The target was the tail tube protein from Flavobacterium.

Target sequence: MKQLTLQEAMNFLPLVTNGNGVALNGSFKAKSKVLYIAGLGADLAANNNNIIIQDTKKKIGLTNFDGGNKLNKGRSILITGMRILWDTTVDVTPLTALWKGEAPAAFKNGEFKVGTLAAGDLFESPINPFAKYNAATSVEDEIKPVVPFMIPEDVEFYIQLIPAAAAAVDQAYRIEFDCIEFTAANKA

Starting minibinder: SMLDYEAALDYVEERVKGAETLEEFMAAYAKAVILYFNDNDVPLGEYREEFVRRSMRRFPRWFRED

Structure prediction before any mutation:
């Protein structure tokens, strides 16, 4: 079983300050949040496999990310876990999906990345560990814990689902992030 | 605010004791520490290193000395 050194543990306890994921001036406001974004696999190629773009707008059932692919100044997000849900029902949309499908082969053999343009990949994994199918009677879908990483304020970030082959129609995905959202403390 | 180290470690312990993998521990530990510090208005940056040093003693399963 792998263990942490002092420095490793400190690296994942974020300092949230002055606008680049560094600690706020000794105080912060933090809350638990599940962020999500859903879409169709066939649409990913048009956006270079990015599931969030500058024009992405908050919409119930599709995403609660606001502001597209950049967090506002004063907001940053620590990702602590995630899951990916799938639905391959004929004529599926993200709004009608029941999320009881297995990842299609194109995606199961693909890759998943989160990062920023400035720092590159902050998280990288094959999709397969997140391709778990959960039938209601056998195994519950659970958010998979990950080594925590920070999406900092005010930088362009990306979330990519990269299939190994062209995605077919009728392949819906939904990514959910267990996270802590930080906001700048009021200094009144 | 001043940090009560023992109370904070007790709070964190309740939230990490079910962890079976390093990833489970790290996710639960980071969340517990951040939320406790936030809820008690304790500056994380000022106390982070000492808190981790004390965590290493409280949760020796998950930490090693260099």
């Amino acid at each position: 079983m792998k263990q942490l050194t002092l420095q490793e543990a400190m690296n994942f306890l974020p300092l949230v300050t002055n606008g680049n994921g560094v600690a706020l001036n000794g105080s912060f406001k933090a809350k638990s949040k599940v962020l999500y974004i859903a879409g169709l696999g066939a649409d990913l190629a048009a956006n270079n496999n990015n599931i969030i773009i500058q024009d992405t707008k908050k919409k119930i059932g599709l995403t609660n990310f606001d502001g597209g692919n950049k967090l506002n100044k004063g907001r940053s997000i620590l990702i602590t876990g995630m899951r990916i849900l799938w639905d391959t029902t004929v004529d599926v949309t993200p709004l009608t999906a029941l999320w009881k499908g297995e990842a299609p082969a194109a995606f199961k053999n693909g890759e998943f990345k989160v990062g920023t343009l400035a720092a590159g990949d902050l998280f990288e994994s094959p999709i397969n560990p997140f391709a778990k199918y959960n039938a209601a009677t056998s195994v519950e879908d659970e958010i998979k814990p990950v080594v925590p990483f920070m999406i900092p304020e005010d930088v362009e970030f990306y979330i990519q689902l990269i299939p190994a082959a062209a995605a077919a129609v009728d392949q819906a995905y939904r990514i959910e992030f267990d996270c802590i959202e930080f906001t700048a403390a009021n200094k009144a | 605010s001043m940090l009560d180290y023992e109370a904070a470690l007790d709070y964190v312990e309740e939230r990490v004791k079910g962890a079976e993998t390093l990833e489970e521990f790290m996710a639960a530990y980071a969340k517990a520490v951040i939320l406790y510090f936030n809820d008690n208005d304790v500056p994380l940056g000022e106390y982070r290193e000492e808190f981790v040093r004390r965590s290493m003693r409280r949760f020796p399963r998950w930490f090693r000395e260099d």

Nothing here was measured in a lab: the structures and the effects on binding are all computed predictions.

The first candidate was E49K/R53T/R64V. The binder's Glu49 and Arg53, in helix 3, rested on target Leu6, with Glu49 also reaching Met10, while Arg64 in the tail lay along target Gln3 and Thr5. Predicted binding was essentially unchanged, so the starting design remained the template. The hold on Leu6 loosened, but Val64 kept arginine's contacts, including a backbone hydrogen bond to target Leu4 that needs no particular side chain.

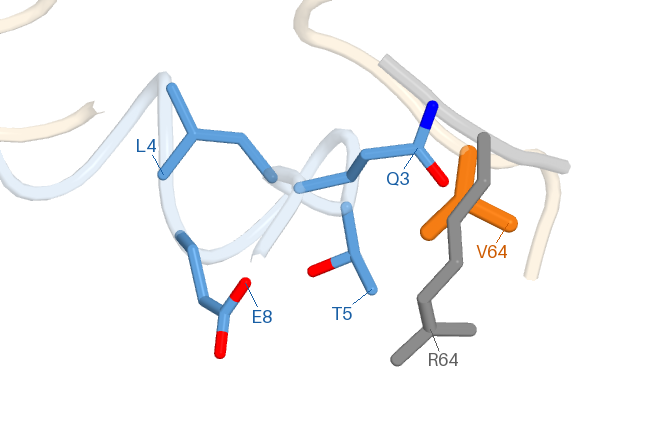
R64V beside target Gln3, Leu4 and Thr5, with the old side chain gray, the new one orange and the target blue. In every panel, a dashed line is a polar contact in that particular model; a bond that most other predictions lack is treated as absent in the text.

Next came M26R/K31Q/E49S, which included Glu49 again. In binder helix 2, Met26 sat against target Leu4, Phe12 and Val147, and Lys31 formed a salt bridge with target Asp178. This was predicted to diminish binding sharply. No reliable bound arrangement emerged, but putting a charge into a greasy patch while removing a salt bridge could plausibly explain the loss.

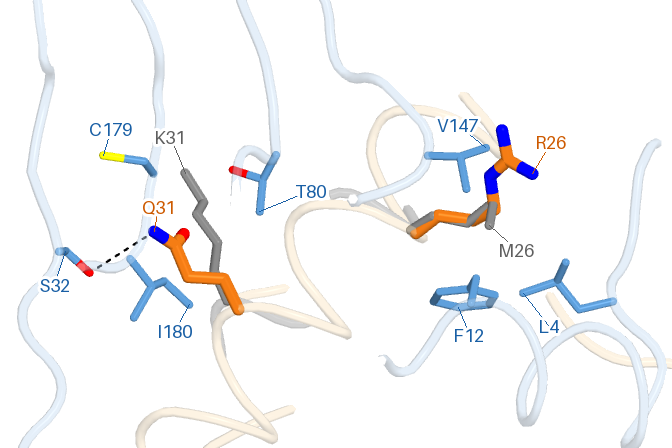
M26R and K31Q with target Leu4, Phe12, Thr80, Val147 and Ile180.

A27V/F63Y changed binder Ala27, which faced target Thr80 and Pro145, and Phe63, which lay on target Leu4. Modelled binding diminished. Both replacements kept those partners, yet binder Glu24 and Tyr29 lost theirs. A branched valine may have crowded helix 2 away from the surface.

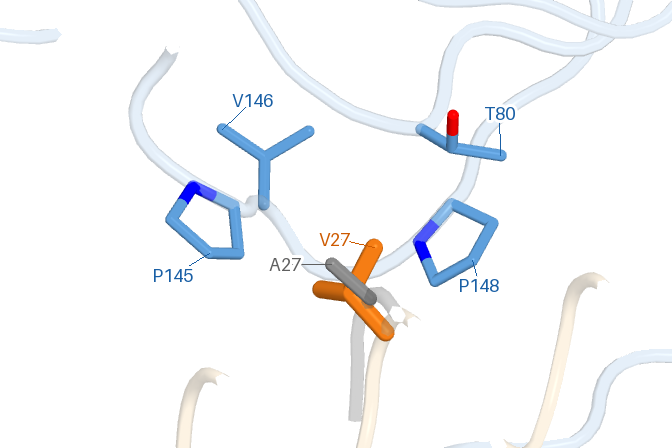
A27V near target Thr80 and Pro145.

In E23I/R48Q/P60N/R64N, binder Arg48 had been hydrogen bonding to the backbone of target Met10 and Leu13. Glu23 only grazed the target's Pro145 loop, and Pro60 and Arg64 met target Gln3. The prediction was for diminished binding. Ile23 gained packing on that loop, but the shorter Gln48 made neither hydrogen bond and the tail lost contacts, which probably outweighed the gain.

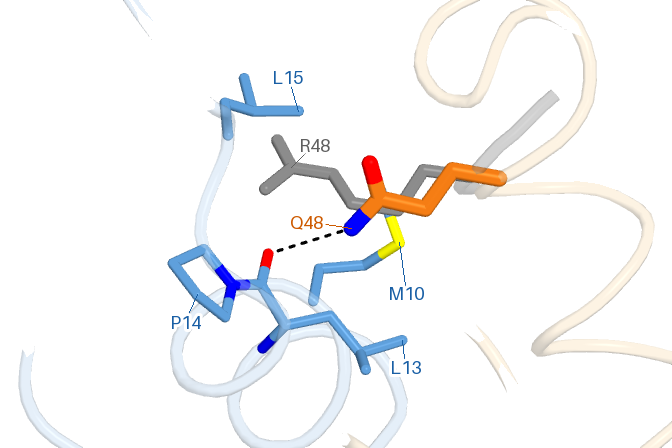
R48Q alongside target Met10, Leu13, Pro14 and Leu15.

A27G/L44D/R64N revisited binder Ala27 and Arg64 and replaced Leu44, which just brushed target Pro14. Computed binding fell steeply. Gly27 scarcely reached target Thr80 and Pro145, Asp44 found little to touch, and Asn64 let go of target Thr5. Glycine also tends to destabilize helices, which may have added to the cost.

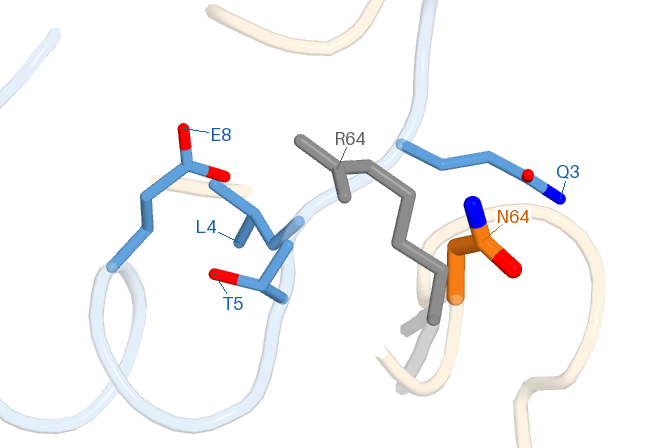
R64N next to target Gln3, Leu4 and Thr5.

The candidate E24R/A27E/I34M/W62T altered binder Glu24 and Ala27, both on target Pro145; Ile34, on target Pro14, Ile180 and Phe182; and Trp62, on target Met1. A large drop in binding was predicted. The complex was too uncertain to read contacts from, though a bulky, charged residue at position 27 was one suspect.

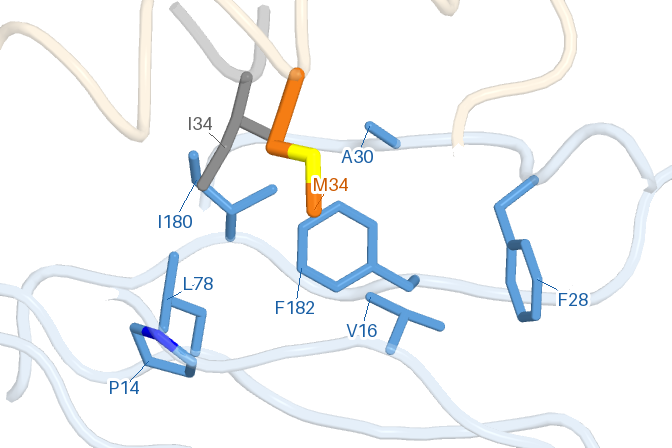
I34M among target Pro14, Ile180 and Phe182.

L22I/Y29D/I34V took on binder Leu22, which touched target Lys2 and Leu4, Tyr29, which covered target Phe12 and Leu13, and Ile34 again. Predicted binding held steady, and the template was kept. Ile22 retained its partners, Asp29 hardly reached Phe12, and Val34 kept only Phe182. New packing elsewhere, such as binder Ala30 on target Pro148, may have compensated.

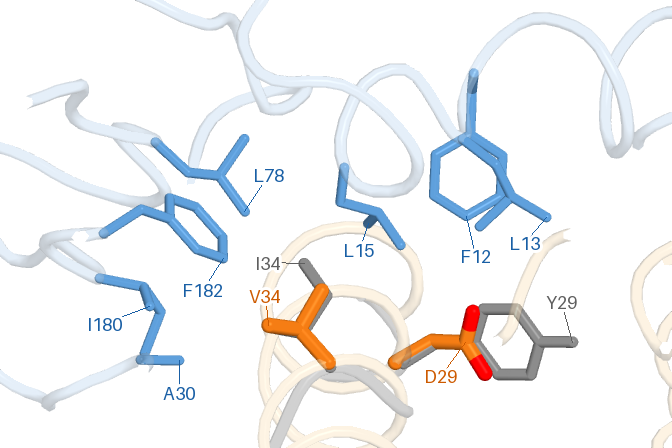
I34V and Y29D with target Phe12, Leu13, Ile180 and Phe182.

E24S/F25V/Y29E/E49D replaced binder residues lying on target Pro145, Leu4, Phe12 and Leu6, respectively. The set was expected to diminish binding. Ser24 stayed on Pro145, but Val25 lost Leu4, Glu29 left Phe12, and helix 3 largely came off Leu6. Since Asp29 had been tolerated, the combined losses at Leu4 and Leu6 seemed the likelier cause.

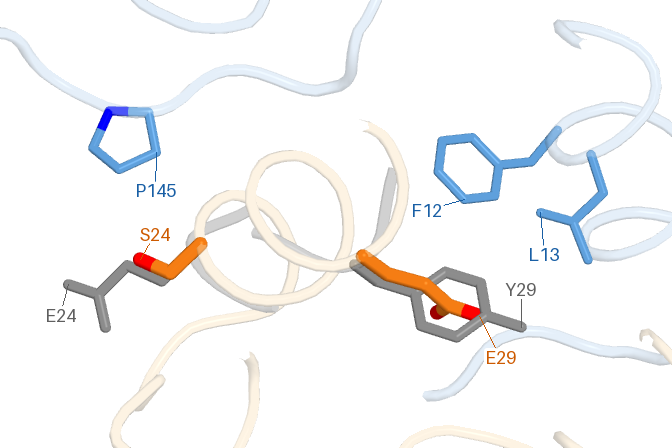
Y29E and E24S near target Phe12, Leu13 and Pro145.

With E24G/A27R/F63H, the binder positions facing target Pro145, Thr80 and Leu4 changed again. Binding was predicted to diminish. Arg27 gained a salt bridge to target Asp178, but Gly24 all but left Pro145 and His63 lost both Leu4 and a backbone hydrogen bond to target Gln3. The new charge pair apparently could not make up for these losses.

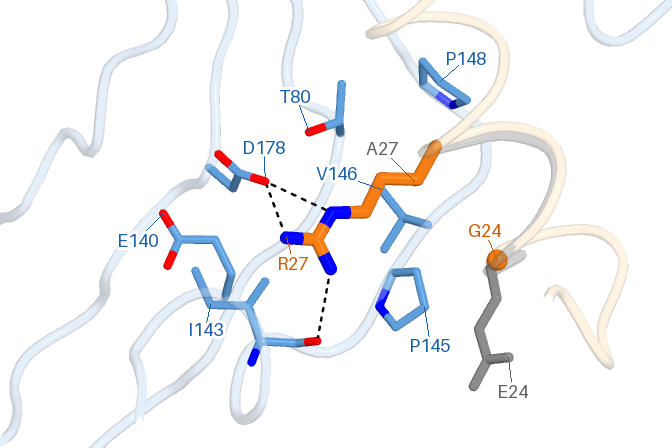
A27R and E24G with target Thr80, Ile143, Pro145 and Asp178.

F63M/R64K/D66A was confined to the binder's tail, where Phe63 touched target Leu4, and Arg64 and Asp66 touched Thr5. It made no real difference to modelled binding and was not carried forward. Met63 only skimmed the target and Ala66 had no lasting contact, but Lys64 kept the backbone bond to Leu4. That pairing may matter more than the side chains around it.

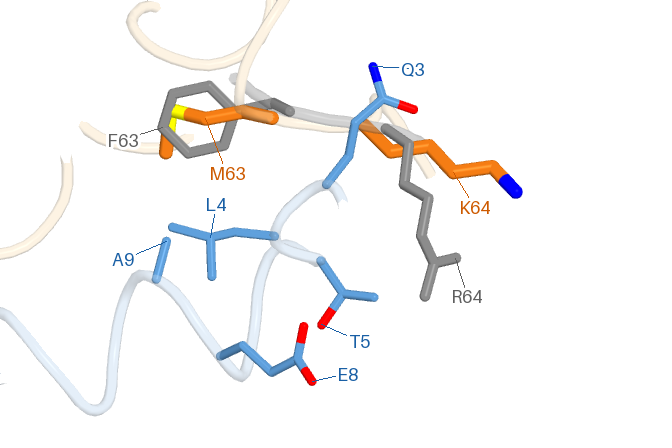
R64K and F63M beside target Gln3, Leu4 and Thr5.

N38W/F63T paired another change to Phe63 with one at binder Asn38, which lay along target Phe28 to Ala30 and hydrogen bonded to the Ala30 backbone. Predicted binding diminished greatly. Trp38 bonded to the Phe28 backbone instead and reached target Phe182, while Thr63 lost Leu4. The large indole may have shifted the binder, though the contacts did not fully explain the size of the drop.

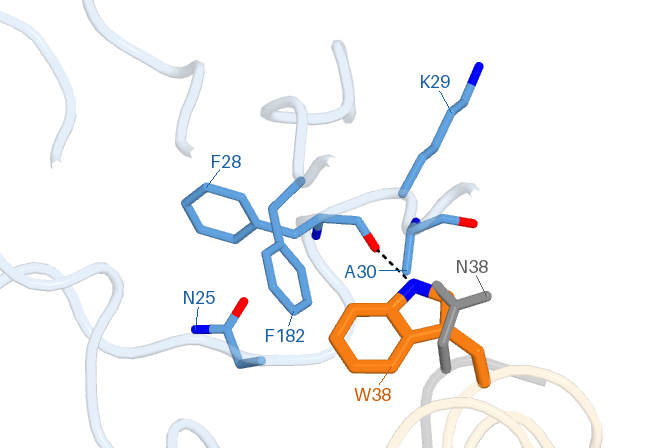
N38W near target Phe28, Lys29, Ala30 and Phe182.

In D10R/A27S/V52I, binder Asp10 in helix 1 had no regular target partner, Ala27 faced target Thr80 and Pro145, and Val52 touched target Leu6. These changes were predicted to boost binding and became the new template. Arg10 stayed clear of the target, Ser27 added a hydrogen bond to the Thr80 backbone, and Ile52 spread across target Leu6, Ala9, Met10 and Leu13. Either gain could have helped: serine offered a hydroxyl with little bulk, and isoleucine covered more nonpolar surface.

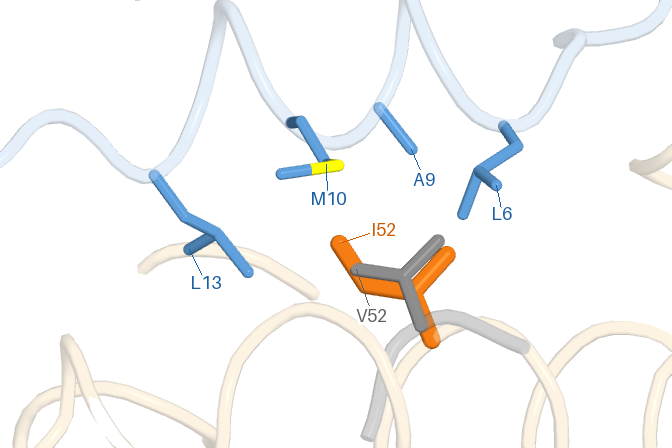
V52I against target Leu6, Ala9, Met10 and Leu13.

M2R/M26A changed binder Met2, which lacked a stable contact, and Met26, which sat on target Leu4, Phe12, Val147 and Pro148. Computed binding rose, and the template took on both changes. Arg2 made no lasting contact either. Ala26 kept just Phe12 and Val147, while binder Leu22 gained target Gln3, so the smaller residue may have let helix 2 settle more comfortably.

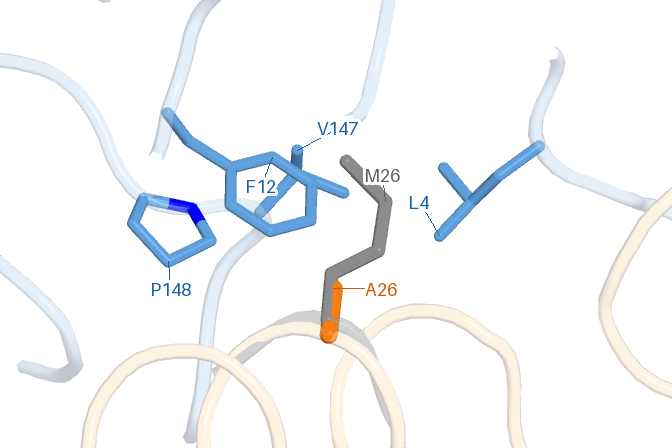
M26A with target Leu4, Phe12, Val147 and Pro148.

A26M/R53I put methionine back in place of binder Ala26, on target Phe12 and Val147, and replaced Arg53, on target Leu6. The models predicted diminished binding, leaving the template as it was. Met26 regained target Leu4 and Ile53 stayed on Leu6, but binder Leu22, Glu23 and Arg61 each lost a partner. This fit a preference for a small residue at 26, although Ile53 could have shared the blame.

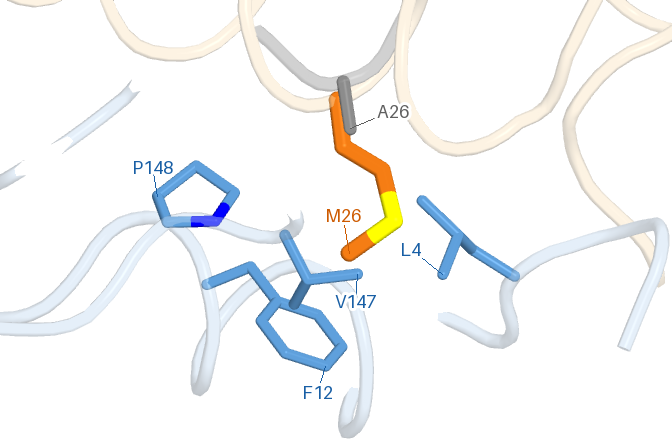
A26M with target Leu4, Phe12, Val147 and Pro148.

V33H/L35R/N38M/V42L involved binder Val33, on target Leu13; Leu35, glancing off target Ile180; Asn38, along target Phe28 to Ala30; and Val42, with no persistent contact. A boost in binding was predicted, and all the changes were adopted. His33 stayed on Leu13, and neither Arg35 nor Leu42 engaged the target. Met38 gave up the hydrogen bond but rested on Phe28 and Ala30, where a flexible nonpolar chain may fit better than rigid tryptophan. With several contacts lost elsewhere, the source of the gain remained unclear.

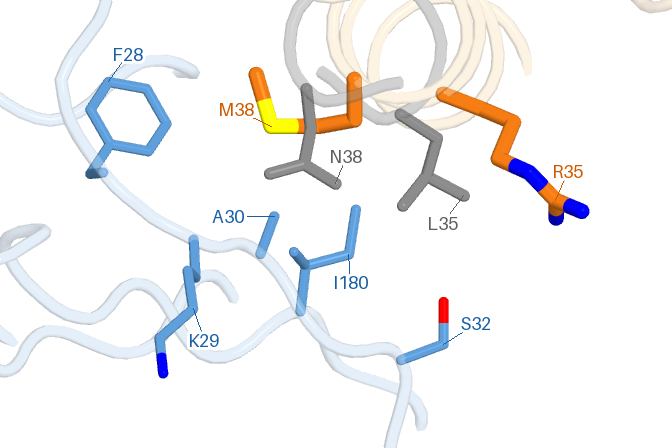
N38M and L35R near target Phe28, Ala30, Ser32 and Ile180.

That candidate was the best overall. It combined M2R/D10R/M26A/A27S/V33H/L35R/N38M/V42L/V52I and was predicted to bind far better than the starting design, with a confidently modelled interface.

Final minibinder: SRLDYEAALRYVEERVKGAETLEEFASAYAKAHIRYFMDNDLPLGEYREEFIRRSMRRFPRWFRED

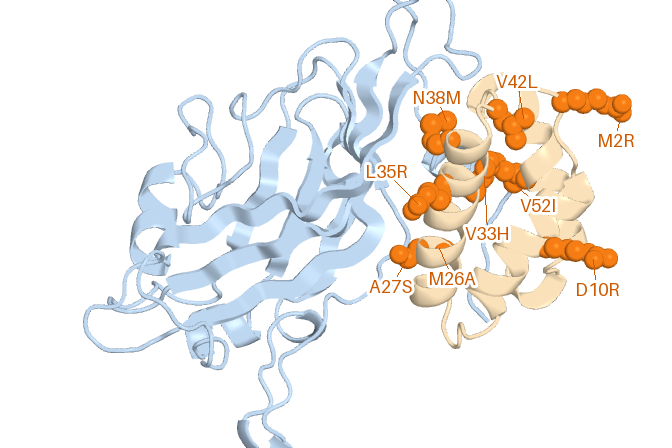
The final complex, with the target pale blue, the binder pale orange and the changed side chains as orange spheres.

For this target, the predictions favor a binder that covers its nonpolar surface without crowding it. On binder helix 2, that means a small Ala26 against target Leu4, Phe12 and Val147, and Ser27 bonding to the target's Thr80 backbone. Nonpolar residues at binder positions 22 and 25 cover target Leu4, those at 34 and 38 cover target Phe182 and Phe28, and Lys31 pairs with target Asp178. On helix 3, the favored designs put Ile52 on target Leu6, Ala9 and Met10, with a long Arg48 across target Leu13 and Leu15. The binder's tail tolerates some side-chain variety and consistently pairs its backbone with target Leu4.

Since changes always came in groups, no single one was shown to be decisive. Still, the predictions argue against arginine at binder position 26, glycine or anything bulkier than serine at 27, tryptophan at 38 and asparagine at 64.